Minibinder mutants against a Salmoninae FHA domain-containing protein

Target sequence: DDIFHGRSQPWGKLVKVDSQSEVLLVNRECTVGRRKGCDLSFPANKLVSGDHCKIVQDKSSGLVWLEDTSTNGTVINMSKLVKKQIHMLQNGDVIYFVYRKNEPEQSTFFFLF

Starting binder: MSLIEEIRALLRRFGDIELVIILDFGPPGRSSAEAEREFEESIARNIRRLREALEEEERERRQ

Predicted complex (target, then binder):
Amino acid sequence: DDIFHGRSQPWGKLVKVDSQSEVLLVNRECTVGRRKGCDLSFPANKLVSGDHCKIVQDKSSGLVWLEDTSTNGTVINMSKLVKKQIHMLQNGDVIYFVYRKNEPEQSTFFFLF
Amino acid sequence: MSLIEEIRALLRRFGDIELVIILDFGPPGRSSAEAEREFEESIARNIRRLREALEEEERERRQ
Repeated sequence: DDIFHGRSQPWGKLVKVDSQSEVLLVNRECTVGRRKGCDLSFPANKLVSGDHCKIVQDKSSGLVWLEDTSTNGTVINMSKLVKKQIHMLQNGDVIYFVYRKNEPEQSTFFFLF
Repeated sequence: MSLIEEIRALLRRFGDIELVIILDFGPPGRSSAEAEREFEESIARNIRRLREALEEEERERRQ
């Protein structure tokens, strides 16, 4: 019945590790950012850009990617910094939107490339 | 302890890190078993990298 109402099946899920919050990936795009209007929102964290990135699925191929629009970049799997670029995603990828630890100018683990 | 709970525990030791795990249902044709294996391997690598980074940070702070 859901298919007849134009609903797409979820193609993925984003889980916030510091809480039990989840966002089902249903639409072509999932927006991430500090703005409360984003699909995944971090409104209290000033290190997250207002429009930080979006996660996109091409429905015909099933390929999924991240489009970064953040000021500081987005780190994937503790090893790849994606800044103002597109990065293909795989199942189980871990995305770090904030990568500063209590040291304003030092973040070696965010830039181990 | 589950892999997700293990990552949560490590993050509490790091402070201000926001991260999200992608649970990909997979492109057409990907097997469920393959997807589960890739997920577990990815999480385990992230745990190892986080643990290594924490250990290095603690060594630097002690010097």

All structures and binding outcomes here are computed predictions, with no measured affinities behind them.

1. For I21V, predicted binding shows a large gain over the starting design. In the binder's strand, I21 pairs with the target's V15 backbone and touches its V94. V21 instead pairs with target I95 and packs against L14, K16, I95 and F97, while binder D24 gains a salt bridge to target K13. The strand appears to slip by one residue, seating the smaller valine among hydrophobic side chains. This becomes the working design.

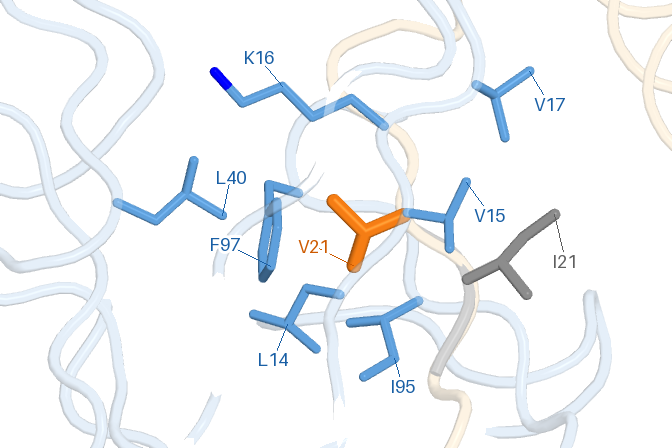
I21V, with the old side chain gray, the new one orange and target residues, including L14, I95 and F97, blue. Throughout, dashed lines are the polar contacts of just the one model drawn; the discussion ignores those that don't recur across predictions.

2. The I17L/F25T mutant is predicted to underperform the working design by a wide margin. Binder loop residue 17 trades target Y96 for D18, a poorer partner for a hydrocarbon. T25 still contacts target N91 but loses the phenyl ring's packing on W11, V64 and Q90. Either mutation could be responsible.

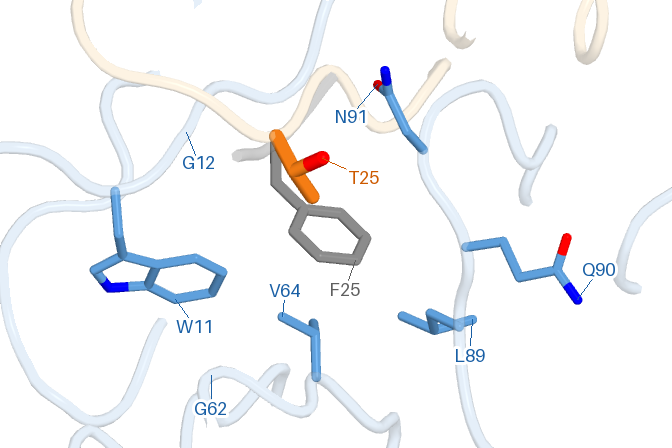
F25T near target W11, V64, Q90 and N91.

3. With I17L alone, predicted binding deteriorates. Leucine again leaves target Y96, settling against V17 and D18, so isoleucine's branching may suit this loop better. The loss is smaller than in the double mutant, suggesting that F25T adds a cost of its own.

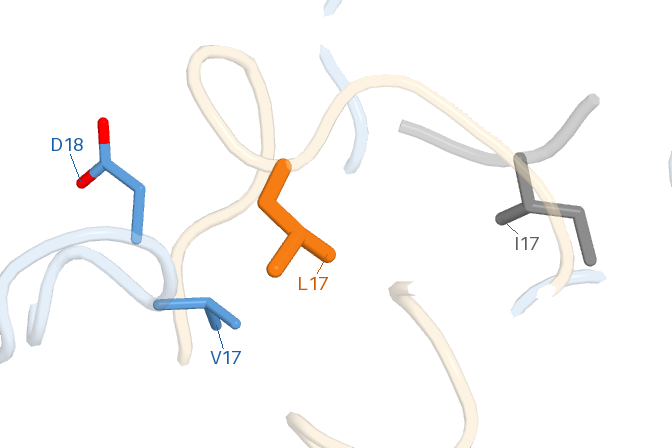
I17L near target V17 and D18, with the old binder overlaid on the new pose.

4. With D16G/F25T, the modelled complex seems much more loosely bound. Binder D16 packs on target R100 and pairs with its backbone, whereas glycine only grazes Y99 and Q106. T25 retains just target W11. Both loops flanking the binder's strand lose contacts, so the cost cannot be assigned to one.

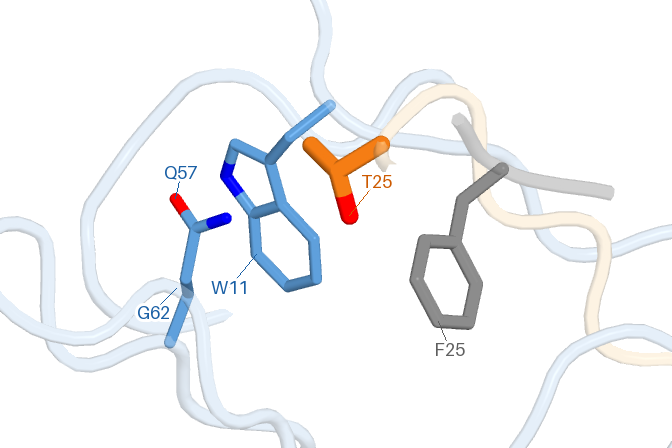
F25T near target W11, Q57 and G62, with the old binder overlaid on the new pose.

5. For F25R/L50F, predicted binding shows a large loss against the working design. No reliable pose emerges, so the new contacts are unknown. One mutation puts a charge where a ring lay on target W11 and V64, and the other enlarges the second-helix residue resting on target M78. Either might be disruptive.

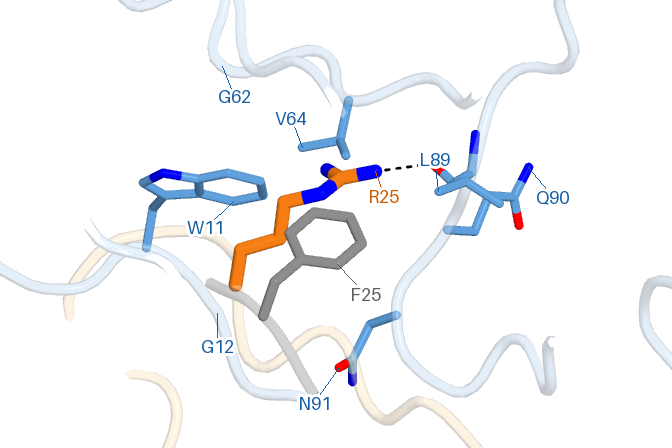
F25R near target W11, V64 and N91.

6. The E18V/N46Q mutant's predicted binding falls far short of the working design's. Binder loop residue 18 still touches target V98 but loses their backbone hydrogen bond. In the second helix, N46 hydrogen-bonds to target N77 and Y96, while the longer glutamine keeps only the N77 bond. Both losses could matter.

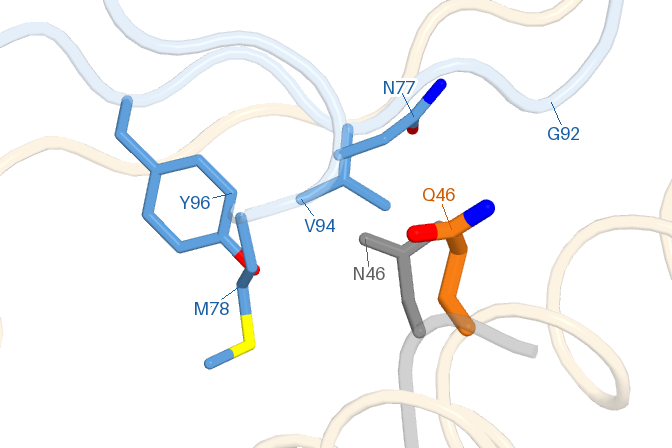
N46Q near target N77, V94 and Y96.

7. With L23W, predicted binding deteriorates sharply. Binder L23 packs on target L14 and L89 and pairs with the G92 and D93 backbone. Tryptophan moves to target K13, and the pose shifts so that binder E18 replaces L19 against target F97 and nears the like-charged D18. The ring is probably too large, pushing the strand back toward its starting register.

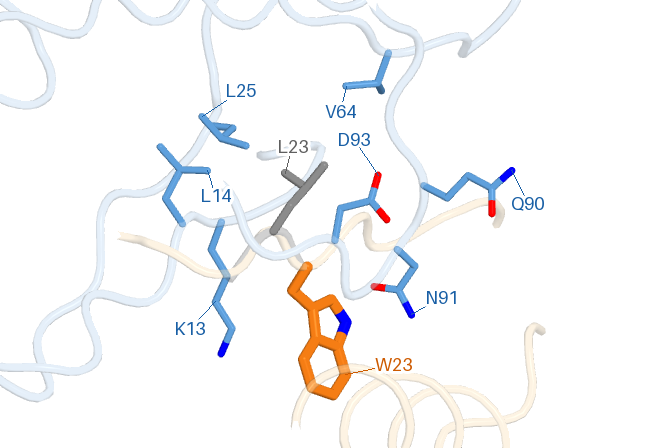
L23W near target K13, L14 and D93.

8. With V20P, the modelled complex seems far less tightly bound. This strand position keeps its contacts with target V17 and Y96, but neighbouring binder L19 loses its backbone bond to target F97. Proline has no amide hydrogen and restricts the backbone, which probably disturbs strand pairing.

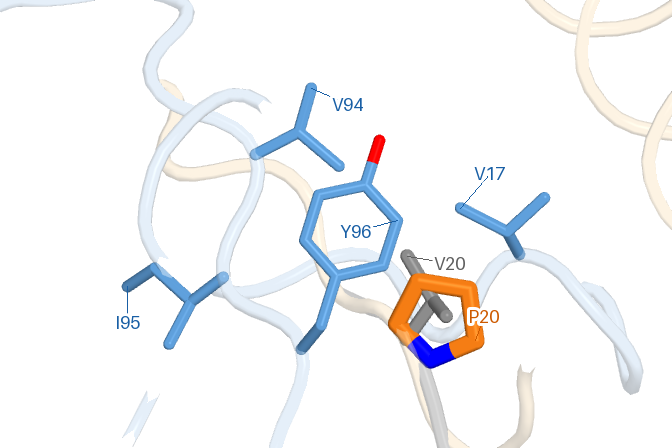
V20P near target V17 and Y96.

9. For R49A, the predicted result is a large loss of binding. From the second helix, arginine hydrogen-bonds to the target's N77 backbone and S79 and packs on M78. Alanine keeps only the M78 contact, and binder V21 also loses some packing. A long hydrogen-bond donor seems to help secure this helix.

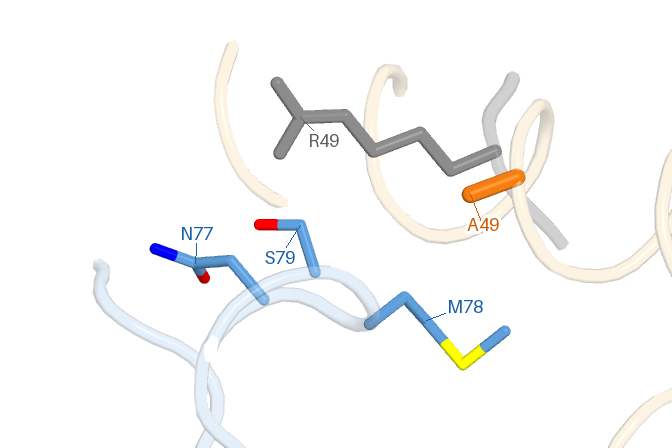
R49A near target N77, M78 and S79.

10. The A53M mutant is predicted to underperform the working design. Alanine, late in the second helix, hardly reaches target M78, whereas methionine packs on M78, F109 and L112. However, binder R49 loses its bond to the target's N77 backbone, which may outweigh the added hydrophobic contact.

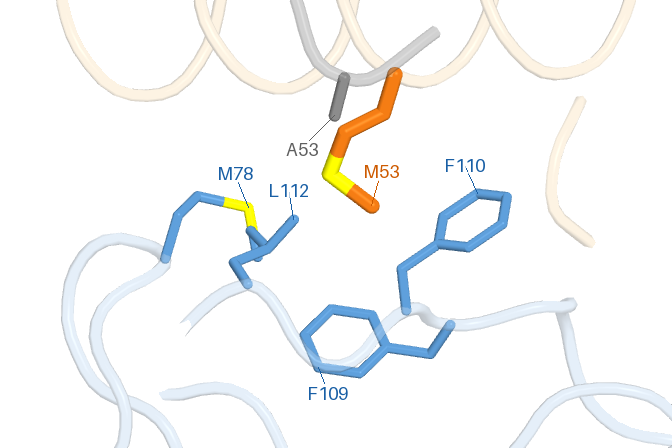
A53M near target M78, F109 and L112.

11. With L50I, predicted binding drops steeply. Both side chains pack on target M78, so the contacts do not explain the result. Isoleucine branches closer to the backbone and may fit this helical site less well.

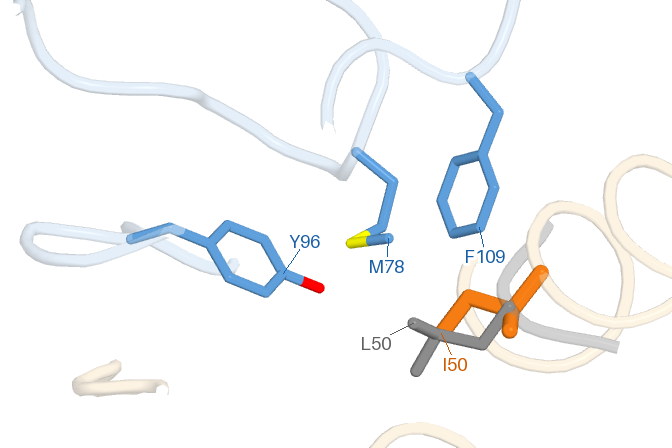
L50I near target M78, Y96 and F109.

12. With V21I/R49M, the modelled complex seems much looser. The restored isoleucine makes only glancing contact, giving up valine's packing and its pairing with target I95. M49 lies against target M78 and S79 but lacks arginine's hydrogen bonds. Both changes agree with the earlier single mutants at these positions, though their shares are unresolved.

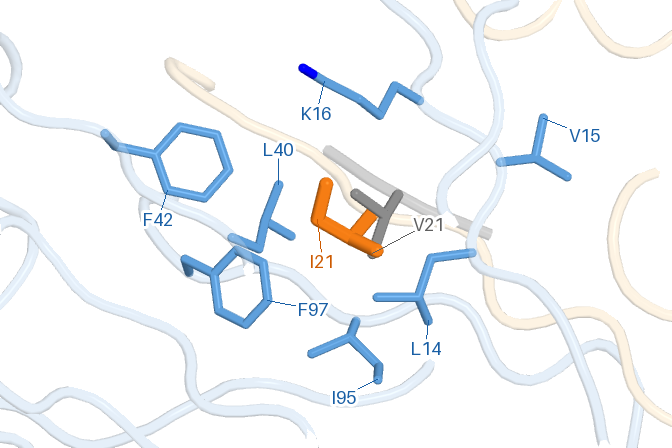
V21I near target L14, I95 and F97.

13. For G15P, predicted binding shows a gain over the working design. Neither residue touches the target steadily, and binder I4 actually loses target Q20, so contacts do not account for the gain. Proline may stiffen the loop leading into the binding strand. The working design now carries G15P/I21V.

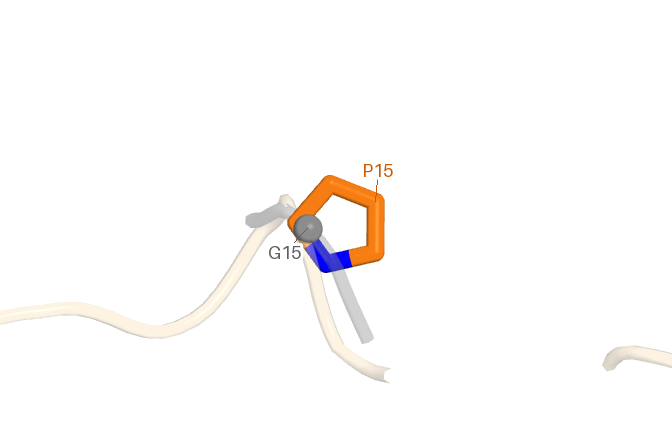
G15P, with no target residue close enough to be drawn.

14. The L23D mutant is predicted to bind far more weakly than the working design. Like tryptophan, aspartate leaves target L14 and L89 for K13, and the pose shifts, separating binder D16 from target R100. With both a bulky and a small charged replacement displaced, the site appears to need leucine's size and hydrophobicity together.

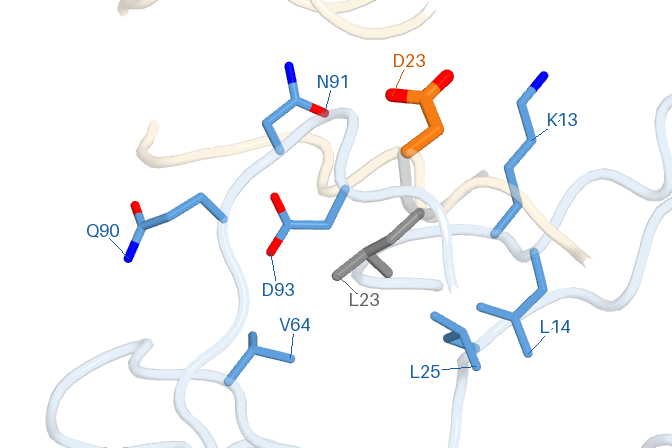
L23D near target K13, L14 and D93.

15. With D16E/L50V, predicted binding deteriorates greatly. Glutamate keeps the charge but loses the hold on target R100, while valine still touches target M78. The pose shifts, breaking the bonds from binder N46 to target Y96 and from binder R49 to the target's N77 backbone. Neither mutation can be singled out.

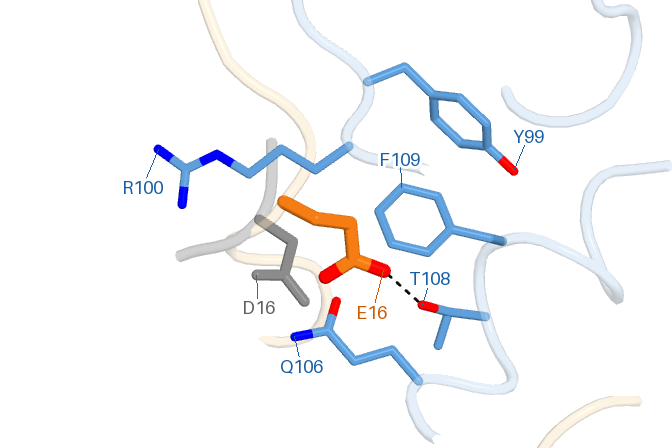
D16E near target R100, Q106 and F109.

16. With L50Y, the modelled complex seems far more loosely bound. No dependable pose remains to show what replaces leucine's contact with target M78. Together with the phenylalanine, isoleucine and valine mutants, this suggests a site particular about shape, accepting neither a ring nor branching next to the backbone.

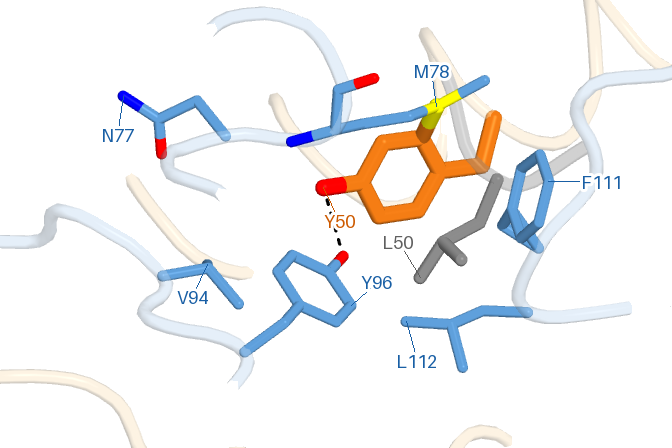
L50Y near target M78, V94 and Y96.

17. For I43F, predicted binding shows a large loss. Isoleucine in the second helix only brushes target G92 and V94. Phenylalanine packs on V94, but the pose shifts, with binder D16 losing its backbone bond to target R100 and binder L19 leaving target F42. The extra bulk may force the strand out of position.

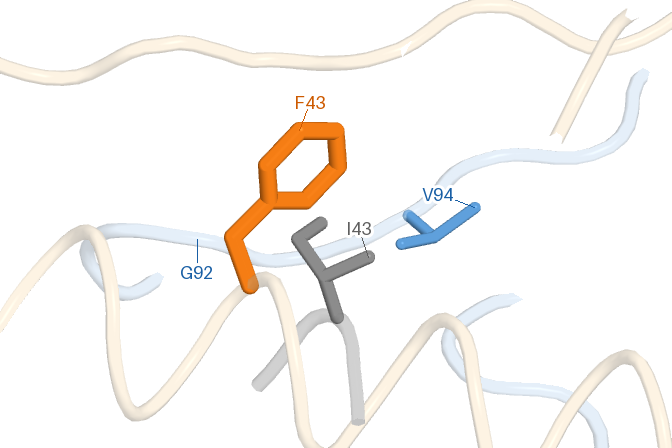
I43F near target G92 and V94.

18. The S42N mutant's predicted binding falls below the working design's. Serine, in the second helix, hydrogen-bonds to the target's G92 backbone. Asparagine bonds instead to the target's N91 backbone and to D93. The new bonds bring no benefit, perhaps because the smaller serine sits better against this turn.

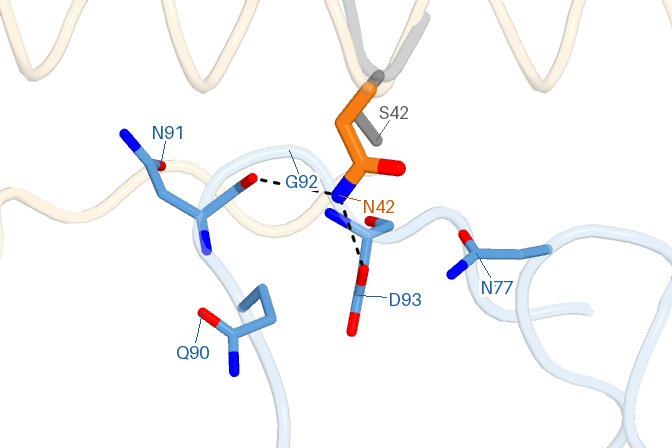
S42N near target N91, G92 and D93.

19. With F25Y/A53M, predicted binding improves, and both mutations are kept. Tyrosine preserves phenylalanine's contacts with target W11, V64, Q90 and N91, while methionine packs on target M78 and F109. Binder R8 gains a bond to the target's S19 backbone, and binder P28 reaches target G62. Unlike in mutant 10, binder R49 keeps its bond to the target's N77 backbone. A53M was unfavorable there, but that mutant lacked G15P and F25Y is untested alone, so the credit cannot be divided.

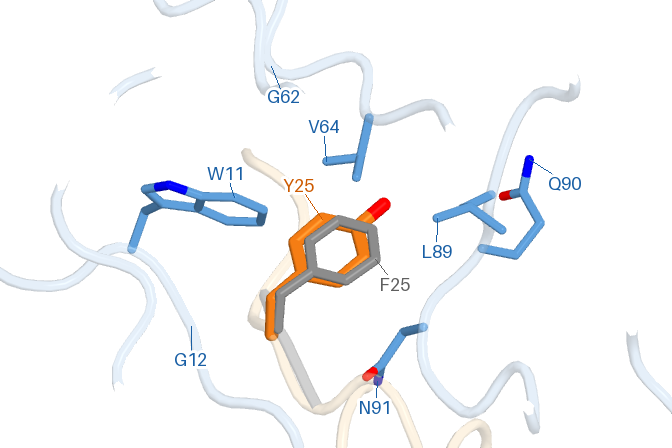
F25Y near target W11, V64, Q90 and N91.

The best design overall carries G15P/I21V/F25Y/A53M. It is predicted to bind far better than the starting design, and its interface is modelled with confidence.

Final binder: MSLIEEIRALLRRFPDIELVVILDYGPPGRSSAEAEREFEESIARNIRRLREMLEEEERERRQ

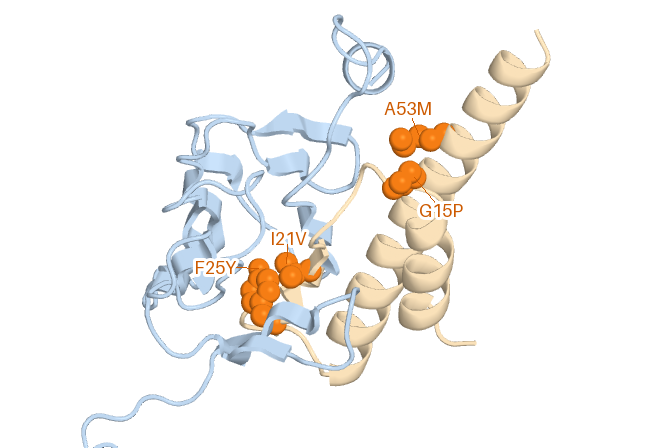
The final complex, with the target pale blue, the binder pale orange and side chains that differ from the start as orange spheres.

The predictions favor, above all, a binder strand held in register between the target's K13–V17 and G92–V98 segments. It works best with valine at binder position 21 against target L14, I95 and F97, leucine at 23 against target L14 and L89, and no proline at 20. In the flanking loops, the models prefer an aromatic ring at 25 against target W11 and V64, isoleucine at 17 against target Y96, and proline at 15. Aspartate at 16, facing target R100, is worth keeping, although it is only varied in double mutants.

On the binder's second helix, the predictions favor a small serine at 42 against target G92, a long hydrogen-bond donor at 49 for target N77, and leucine at 50 against target M78. The best design also keeps N46 bonded to target N77 and Y96, while methionine at 53 appears to depend on context. The changes to avoid are added bulk at 21, 23 or 43, negative charge at 23, and aromatic or beta-branched side chains at 50. New contacts tend not to improve predicted binding when they displace the strand or break the helix's existing hydrogen bonds.